User: How can a nanobody grip a surface that mixes acidic side chains, neutral polar groups and exposed hydrophobic residues? The target is SH3 domain-binding glutamic acid-rich-like protein 3 isoform X2, from Elasmobranchii.

Target sequence: MCPLSLSLSPSPHSWLVKSQQSEVTRVMDSKGIKYEMIDIAQNNSLKEEMRTKSGNPNALPPQIFNGEQHCGGYEDFVEAVETSDVRKFLKLD

Starting nanobody: QVQLVESGGGLVQAGGSLRLSCAASGFTSGVLTLYWYRQAPGKEREWVAAISRSGGITEYADSVKGRFTISRDNAKNTVYLQMNSLKPEDTAVYYCYVEKGGSYWGQGTQVTVSA

Predicted structure:
């Protein structure tokens, strides 16, 4: 089973990005869902990998993956939380 | 099905104002983070402004700060871009954009600022 990963920028200049990333991590932590953080600010290859794996050349963090599979971005995550479908969204079941 | 429809573009003299609207529909559970982009002839599409779901966080490109204001009316599921002190370099097709399970762009609205 591939581990979950969350592509993000831990110290973003954007308040919007910071707010979205914090919401995702806080919810994941509160639900006891384990994940690995991938810091895309470390180098451009990690940012380009996030965009390639998400299929969106304009993708912004946060982006959520299960192994090589793209689960979705912030808006998809919020919808999954609102509909109580988080485990399905994360491809865990 | 998600749909984005821009309106409010037109021809205006430098120093003038326009208000763009982006009406969103087809969302299951409310409003989304929404972005305005623009594309001038011969240039890449560039980000202009963004607004959070609640409207509590707004951000602007440096080139438009102090002149443009993004806002939203969530009862109408509509986001606005108020453009003041317009310059000829603001001439572009303006697009609204959301990301939810994919990329969704409106068809765009032309803004032309004459000298």
């Amino acid at each position: 089973m591939c581990p979950l990963s969350l592509s993000l920028s831990p110290s973003p200049h954007s308040w919007l990005v910071k707010s979205q990333q914090s919401e995702v991590t806080r919810v994941m932590d509160s639900k006891g869902i384990k994940y690995e953080m991938i810091d895309i600010a470390q180098n451009n290859s990690l940012k380009e990998e996030m965009r390639t794996k998400s299929g969106n050349p304009n993708a912004l963090p946060p982006q959520i993956f299960n192994g090589e599979q793209h689960c979705g971005g912030y808006e998809d995550f919020v919808e999954a939380v609102e509909t109580s479908d988080v485990r399905k969204f994360l491809k865990l079941d | 099905q998600v749909q984005l429809v821009e309106s409010g573009g037109g021809l205006v003299q430098a120093g003038g104002s326009l208000r763009l609207s982006c009406a969103a529909s087809g969302f299951t559970s409310g409003v989304l983070t929404l972005y305005w982009y623009r594309q001038a002839p011969g240039k890449e599409r560039e980000w202009v402004a963004a607004i959070s779901r609640s409207g509590g966080i707004t951000e602007y490109a440096d080139s438009v700060k102090g002149r443009f204001t993004i806002s939203r009316d969530n009862a109408k599921n509509t986001v606005y871009l108020q453009m003041n002190s317009l310059k000829p370099e603001d001439t572009a097709v303006y697009y609204c954009y959301v990301e939810k399970g994919g990329s969704y762009w409106g068809q765009g609205t032309q803004v032309t600022v004459s000298a």

Advisor: It has to replace the water around the polar groups with suitable partners while covering the hydrophobic ones. The target presents an acidic helix bearing E75, D76, E79 and E82, a hydrophobic patch at W15 and L16, and a polar region around N56 and Q63. All structures and effects on binding here are computed, not measured. Numbering is sequential along each chain, with no antibody scheme. Mutations are always in the binder, and the partners a binder residue touches are the target's.

User: What does L32->Y + Y97->S do? L32 in CDR1 rests against E75, and Y97 in CDR3 hydrogen-bonds to N56.

Advisor: The modelled interface deteriorates. Y32 keeps the E75 contact and adds a hydrogen bond to E79, but S97 has no lasting partner. Serine may be too short to reach N56, though either mutation could be responsible.

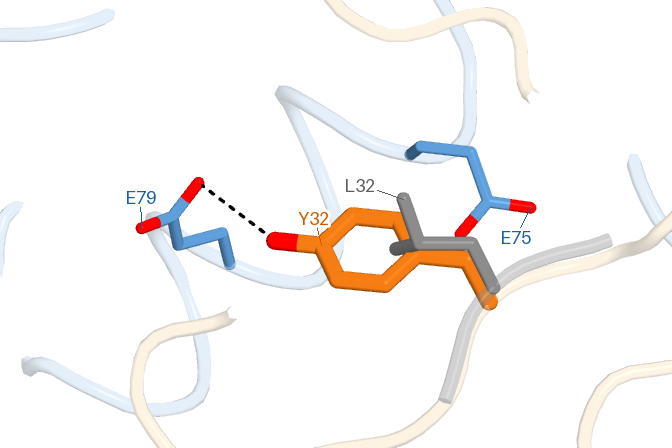
L32->Y near target E75 and E79, with the old side chain gray, the new one orange and target residues blue. Only one of the repeated predictions is pictured each time, with dashes for its possible hydrogen bonds; a bond that most other predictions lack is treated as absent in the text.

User: And S52->E + K100->N? S52 in CDR2 grazes L16, while K100 in CDR3 lies against E75 and forms a salt bridge with E79.

Advisor: This mutant is computed to be strongly unfavorable, and no reliable binding arrangement emerges. Adding a negative charge while removing a positive one plausibly suits this acidic site poorly.

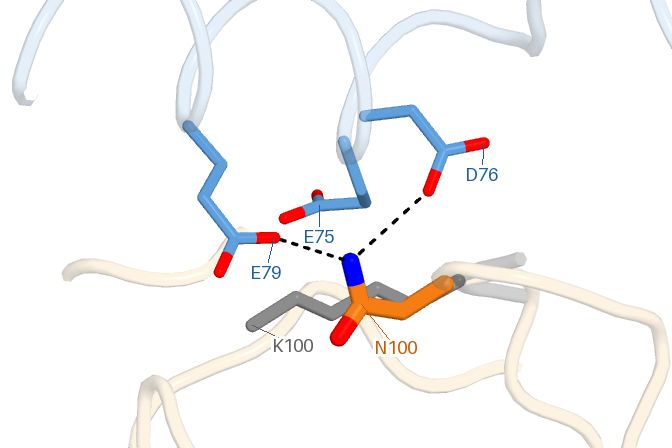
K100->N with target E75, D76 and E79.

User: What about R53->K + Y97->G? R53 in CDR2 lies on Y74 and V78 and pairs with E75 and E82. Y97 bonds to N56.

Advisor: The modelled interface deteriorates sharply, leaving the binder's placement uncertain. Lysine keeps the charge but lacks arginine's broad guanidinium group, which may be needed to span both glutamates. Losing the tyrosine could matter too.

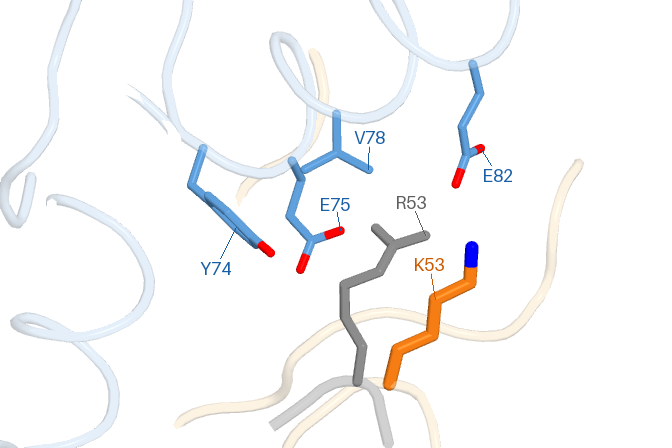
R53->K with target Y74, E75, V78 and E82.

User: E99 in CDR3 hydrogen-bonds to N56 and Q63. How does E99->D fare?

Advisor: The modelled interface improves, and this mutant becomes the current lead. D99 keeps only the N56 bond, while binder E59 gains contact with L16. The shorter acid may fit more comfortably, although the contacts alone do not explain the gain.

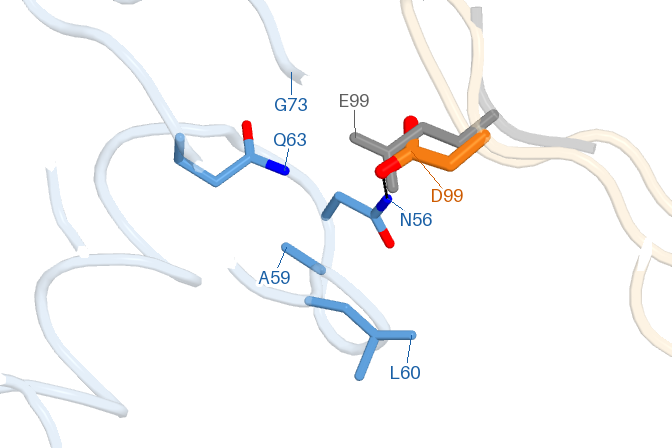
E99->D with target N56, L60 and Q63.

User: From there, what about I57->L + D99->E? I57 in CDR2 covers W15 and L16, and D99 bonds to N56.

Advisor: The pair is computed to be unfavorable. L57 touches only L16, E99 bonds to Q63 instead of N56, and binder E59 loses a bond to the L16 backbone. Undoing the shortening at position 99 probably contributes.

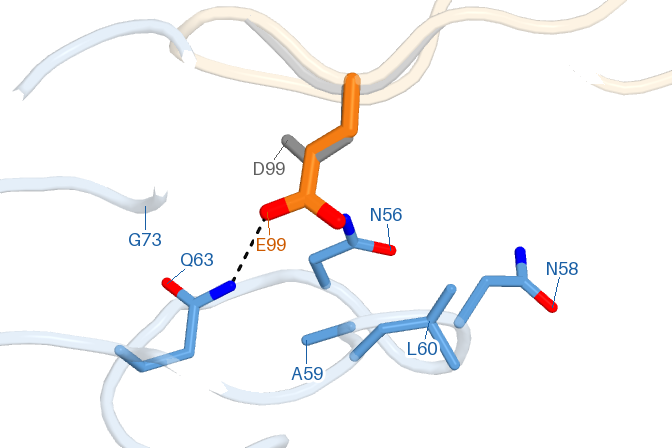
D99->E with target N56, L60 and Q63.

User: How about L32->T + D99->S, where leucine touches E75 and aspartate bonds to N56?

Advisor: The modelled interface deteriorates greatly, with no dependable structure from which to read contacts. Less hydrophobic bulk, the missing carboxylate or both could be the cause.

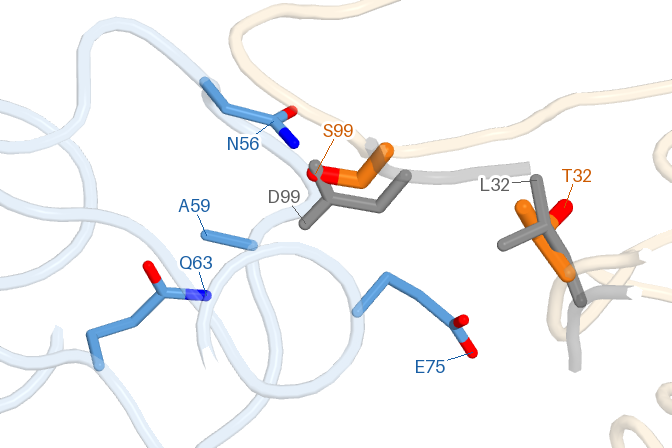
L32->T + D99->S with target N56, Q63 and E75.

User: Y35 in CDR1 sits against L16 and L60. What happens with Y35->P?

Advisor: It is computed to be highly unfavorable. P35 makes no persistent contact, binder R53 loses its E75 salt bridge, and binder D99 sits near the like-charged D76. Proline removes the aromatic surface and may also distort the backbone.

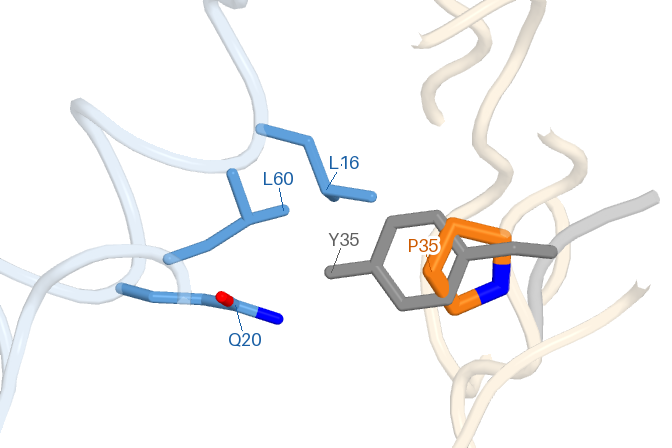
Y35->P with target L16, Q20 and L60.

User: And K100->M + G102->A? K100 touches E75 and pairs with E79, while G102 in CDR3 has no regular partner.

Advisor: The modelled interface deteriorates. M100 touches both glutamates without a salt bridge, A102 stays unengaged, and binder D99 again approaches D76. This suggests that lysine's charge matters beyond its packing.

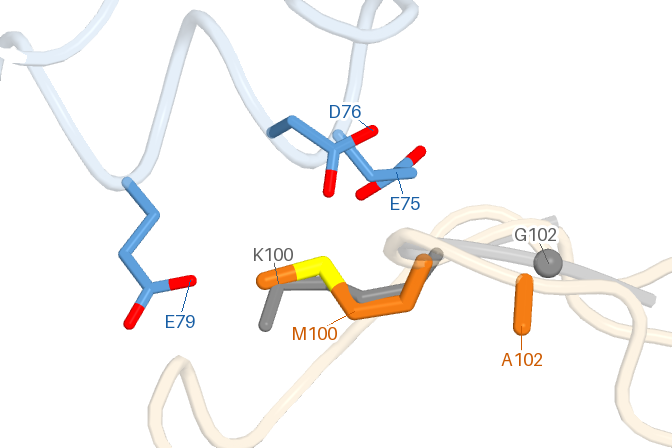
K100->M + G102->A with target E75, D76 and E79.

User: What of L32->T + E59->D? L32 contacts E75, and E59 in CDR2 hydrogen-bonds to S14 and the backbone of W15 and L16.

Advisor: There is a large deterioration in the modelled interface. T32 only brushes E75, D59 holds S14 but loses the backbone bonds, and binder Y35 leaves L16. Aspartate seems too short here, though its effect is not isolated.

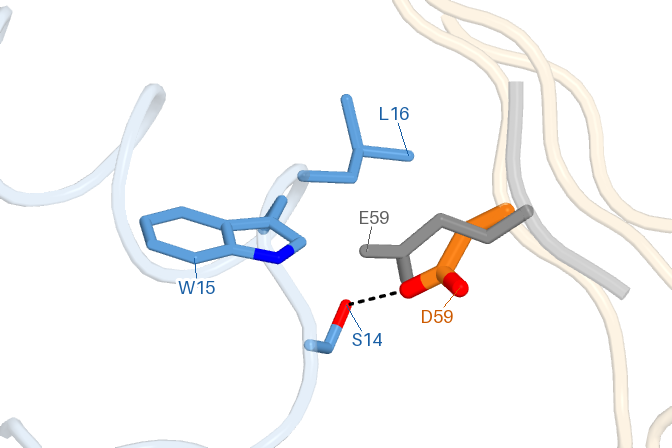
E59->D with target S14, W15 and L16.

User: In CDR3, the G101 backbone bonds to D76, and S103 bonds to N56. What does G101->K + S103->G do?

Advisor: It is computed to be favorable, so both mutations join D99 in the current lead. K101 keeps the D76 bond and reaches H70, bonding to its backbone, despite nearing target K91. G103 hardly meets N56. Binder D99 trades N56 for the L60 backbone, and binder K100 gains a salt bridge with D76. Extra positive charge and a resettled loop may both help.

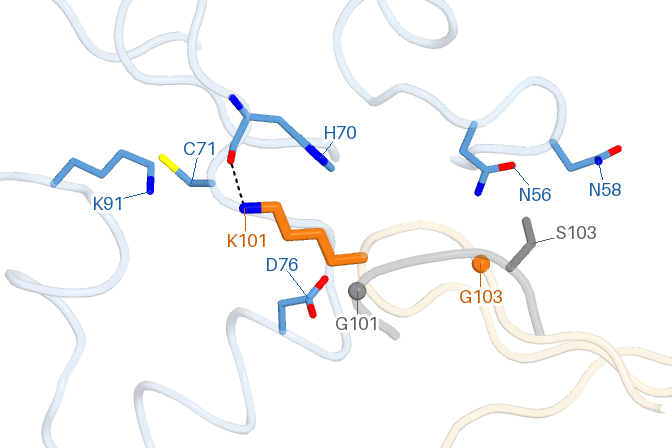
G101->K + S103->G with target N56, H70, D76 and K91.

User: What about E59->L + K101->M? E59 bonds to S14, W15 and L16, and K101 to H70 and D76.

Advisor: The modelled interface deteriorates. L59 simply rests on L16, and M101 keeps D76 but releases H70. Hydrophobic contact apparently does not repay the lost hydrogen bonds.

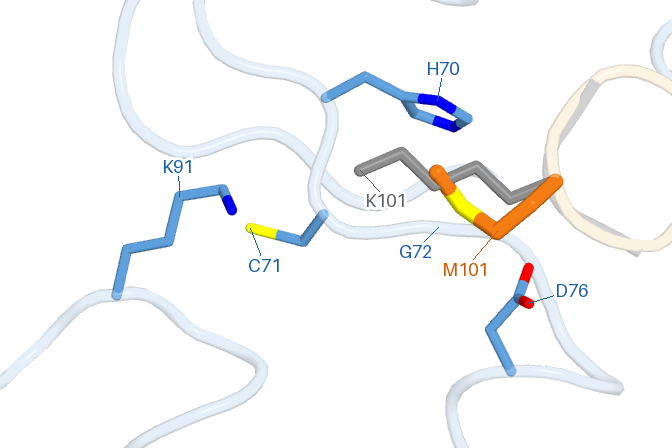
K101->M with target H70, D76 and K91.

User: And K100->H + K101->L? K100 now pairs with D76 and E79, beside K101 on H70 and D76.

Advisor: This mutant is computed to be unfavorable. H100 hydrogen-bonds to both acids, L101 retains only the backbone bond to D76, and binder W105 loses contact with N58. Mostly neutral histidine probably cannot replace the salt bridges, and the neighboring charge is gone too.

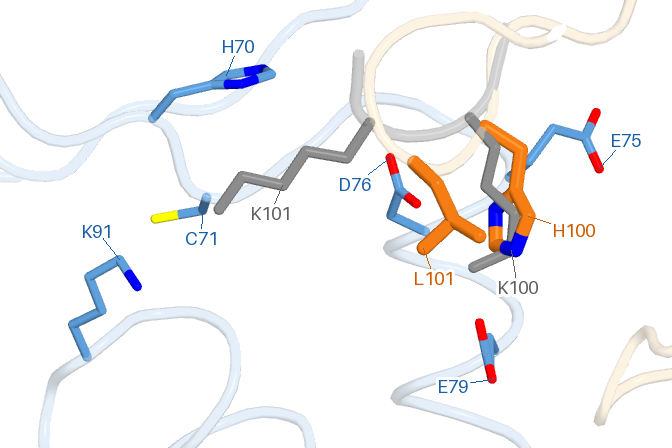
K100->H + K101->L with target H70, D76 and E79.

User: G30 in CDR1 has no stable contact, and G102 skims N56. How does G30->P + G102->T fare?

Advisor: The modelled interface improves, and both mutations enter the current lead. P30 remains unengaged, while T102 lies on G55 and bonds to N56 through its backbone. Binder D99 gains bonds to N56 and Q63, although binder K101 leaves H70. Threonine may seat CDR3 better and proline may stiffen CDR1, but their shares cannot be separated.

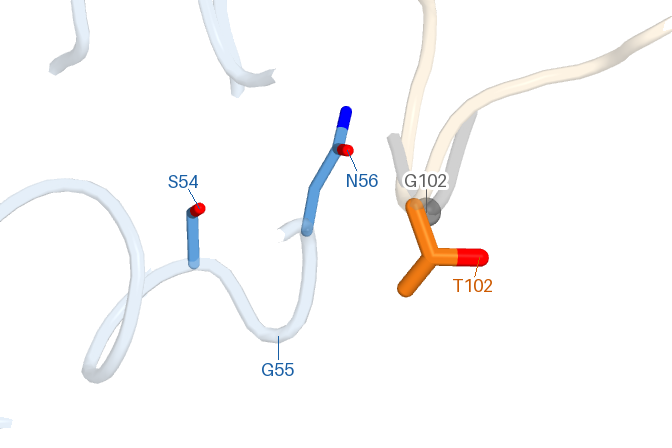
G102->T with target S54, G55 and N56.

User: What does K100->N do alone? The lysine touches E75 and forms salt bridges with D76 and E79.

Advisor: It is computed to be unfavorable. N100 offers just a hydrogen bond to D76, and binder I57, D99 and T102 lose contacts with W15, Q63 and G55, respectively. This single mutation supports the value of a long, positive side chain here.

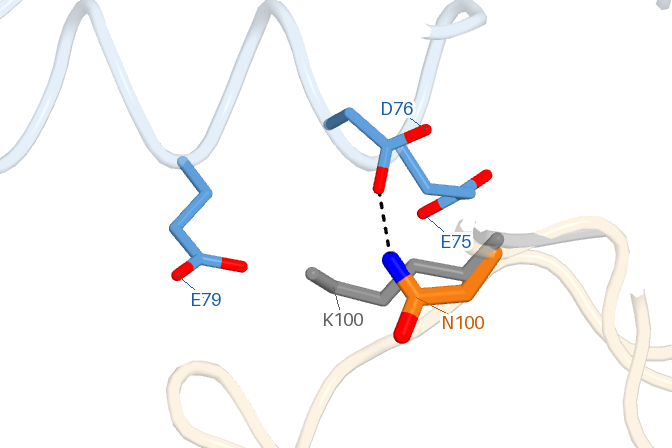
K100->N with target E75, D76 and E79.

User: How does I57->L + D99->E behave in this background? I57 covers W15 and L16, and D99 now engages N56, A59, L60 and Q63.

Advisor: The modelled interface deteriorates, although L57 keeps both partners and E99 keeps the hydrogen bonds, losing only its packing against L60. The contacts explain little, but the longer acid may fit less easily.

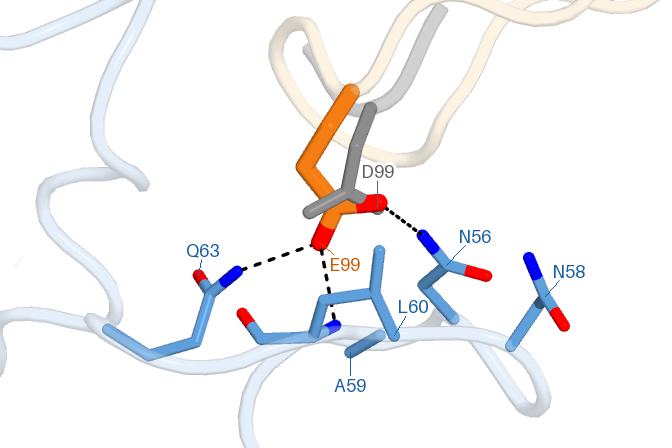
D99->E with target N56, A59, L60 and Q63.

User: And T28->N + E59->L? T28 in CDR1 touches E79, while E59 holds S14 and the adjoining backbone.

Advisor: The pair is computed to be very unfavorable. The binder docks differently, with N28 unengaged and L59 against S19, Q20, E23 and Y74. E59 may help set the orientation, but the earlier L59 mutant shows no such shift, so leucine alone may not cause it.

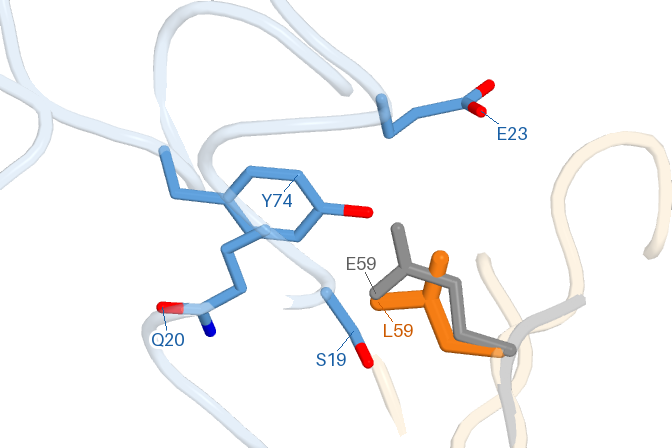
E59->L, with the old binder laid onto the new pose, near target S19, Q20, E23 and Y74.

User: What about S29->A + E59->Q? S29 in CDR1 grazes E82, and E59 bonds to S14, W15 and L16.

Advisor: The modelled interface deteriorates. A29 has no steady partner, and Q59 keeps the S14 and L16 bonds but loses the one to the W15 backbone. These target residues lie at the start of a helix, where exposed backbone NH groups probably prefer a carboxylate to an amide.

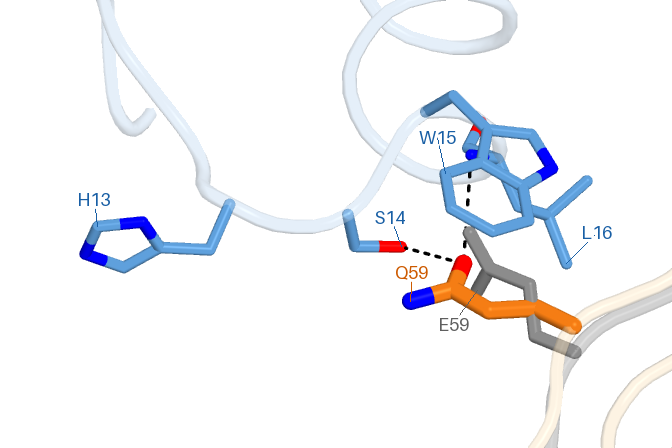
E59->Q with target S14, W15 and L16.

User: How about E59->G + Y97->F, with E59 at that helix start and Y97 bonded to N56?

Advisor: It is computed to be strongly unfavorable. G59 loses its hold on the target, and F97 rests on N58 without the N56 bond. Binder R53 also slips off V78. Removing hydrogen-bonding groups from separate regions likely compounds the cost.

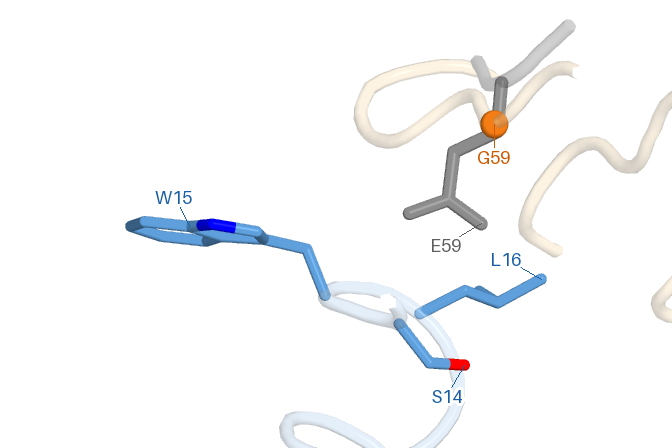
E59->G with target S14, W15 and L16.

User: T33 in CDR1 touches L16 and hydrogen-bonds to Q20 and E75, reaching E75 through its backbone too. What does T33->P do?

Advisor: The modelled interface deteriorates severely. P33 merely touches E75, binder T28 leaves E79, and binder R53 leaves Y74 and V78. Proline has neither a hydroxyl nor a backbone NH, which probably unravels this network.

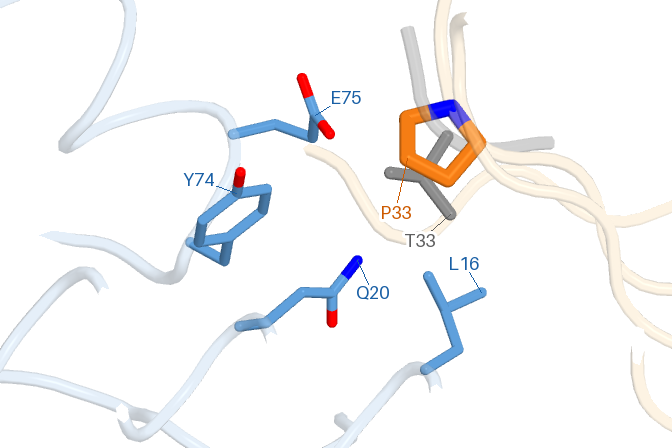
T33->P with target L16, Q20, Y74 and E75.

User: Which design comes out best overall?

Advisor: The one carrying G30->P + E99->D + G101->K + G102->T + S103->G. Its modelled interface improves greatly over the start and is predicted with confidence.

Final sequence: QVQLVESGGGLVQAGGSLRLSCAASGFTSPVLTLYWYRQAPGKEREWVAAISRSGGITEYADSVKGRFTISRDNAKNTVYLQMNSLKPEDTAVYYCYVDKKTGYWGQGTQVTVSA

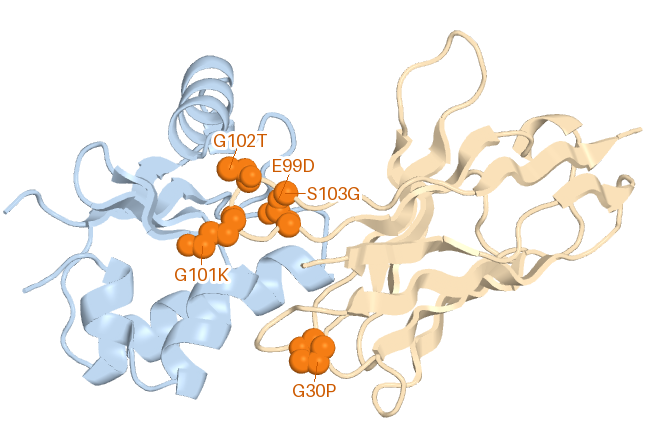
The final complex, with the target pale blue, the binder pale orange and side chains that differ from the start as orange spheres.

User: What does this target want from a binder?

Advisor: The predictions favor long, positive side chains facing the acidic helix, as with binder R53 and K100, alongside the hydroxyl and backbone NH of T33. Around target L16, they favor binder Y35 and I57 for hydrophobic cover, and glutamate at 59 to reach the helix backbone. Near target N56, they favor the shorter aspartate at binder position 99, with Y97 supplying a hydroxyl. Binder P30, K101, T102 and G103 are supported only through paired mutations, as is keeping L32, R53, I57 and Y97.

The predictions argue against proline at binder positions 33 and 35, neutralizing 100, lengthening 99, and shortening or neutralizing 59. Even on this acidic target, they favor a binder carboxylate where its length matches the available hydrogen-bond donors.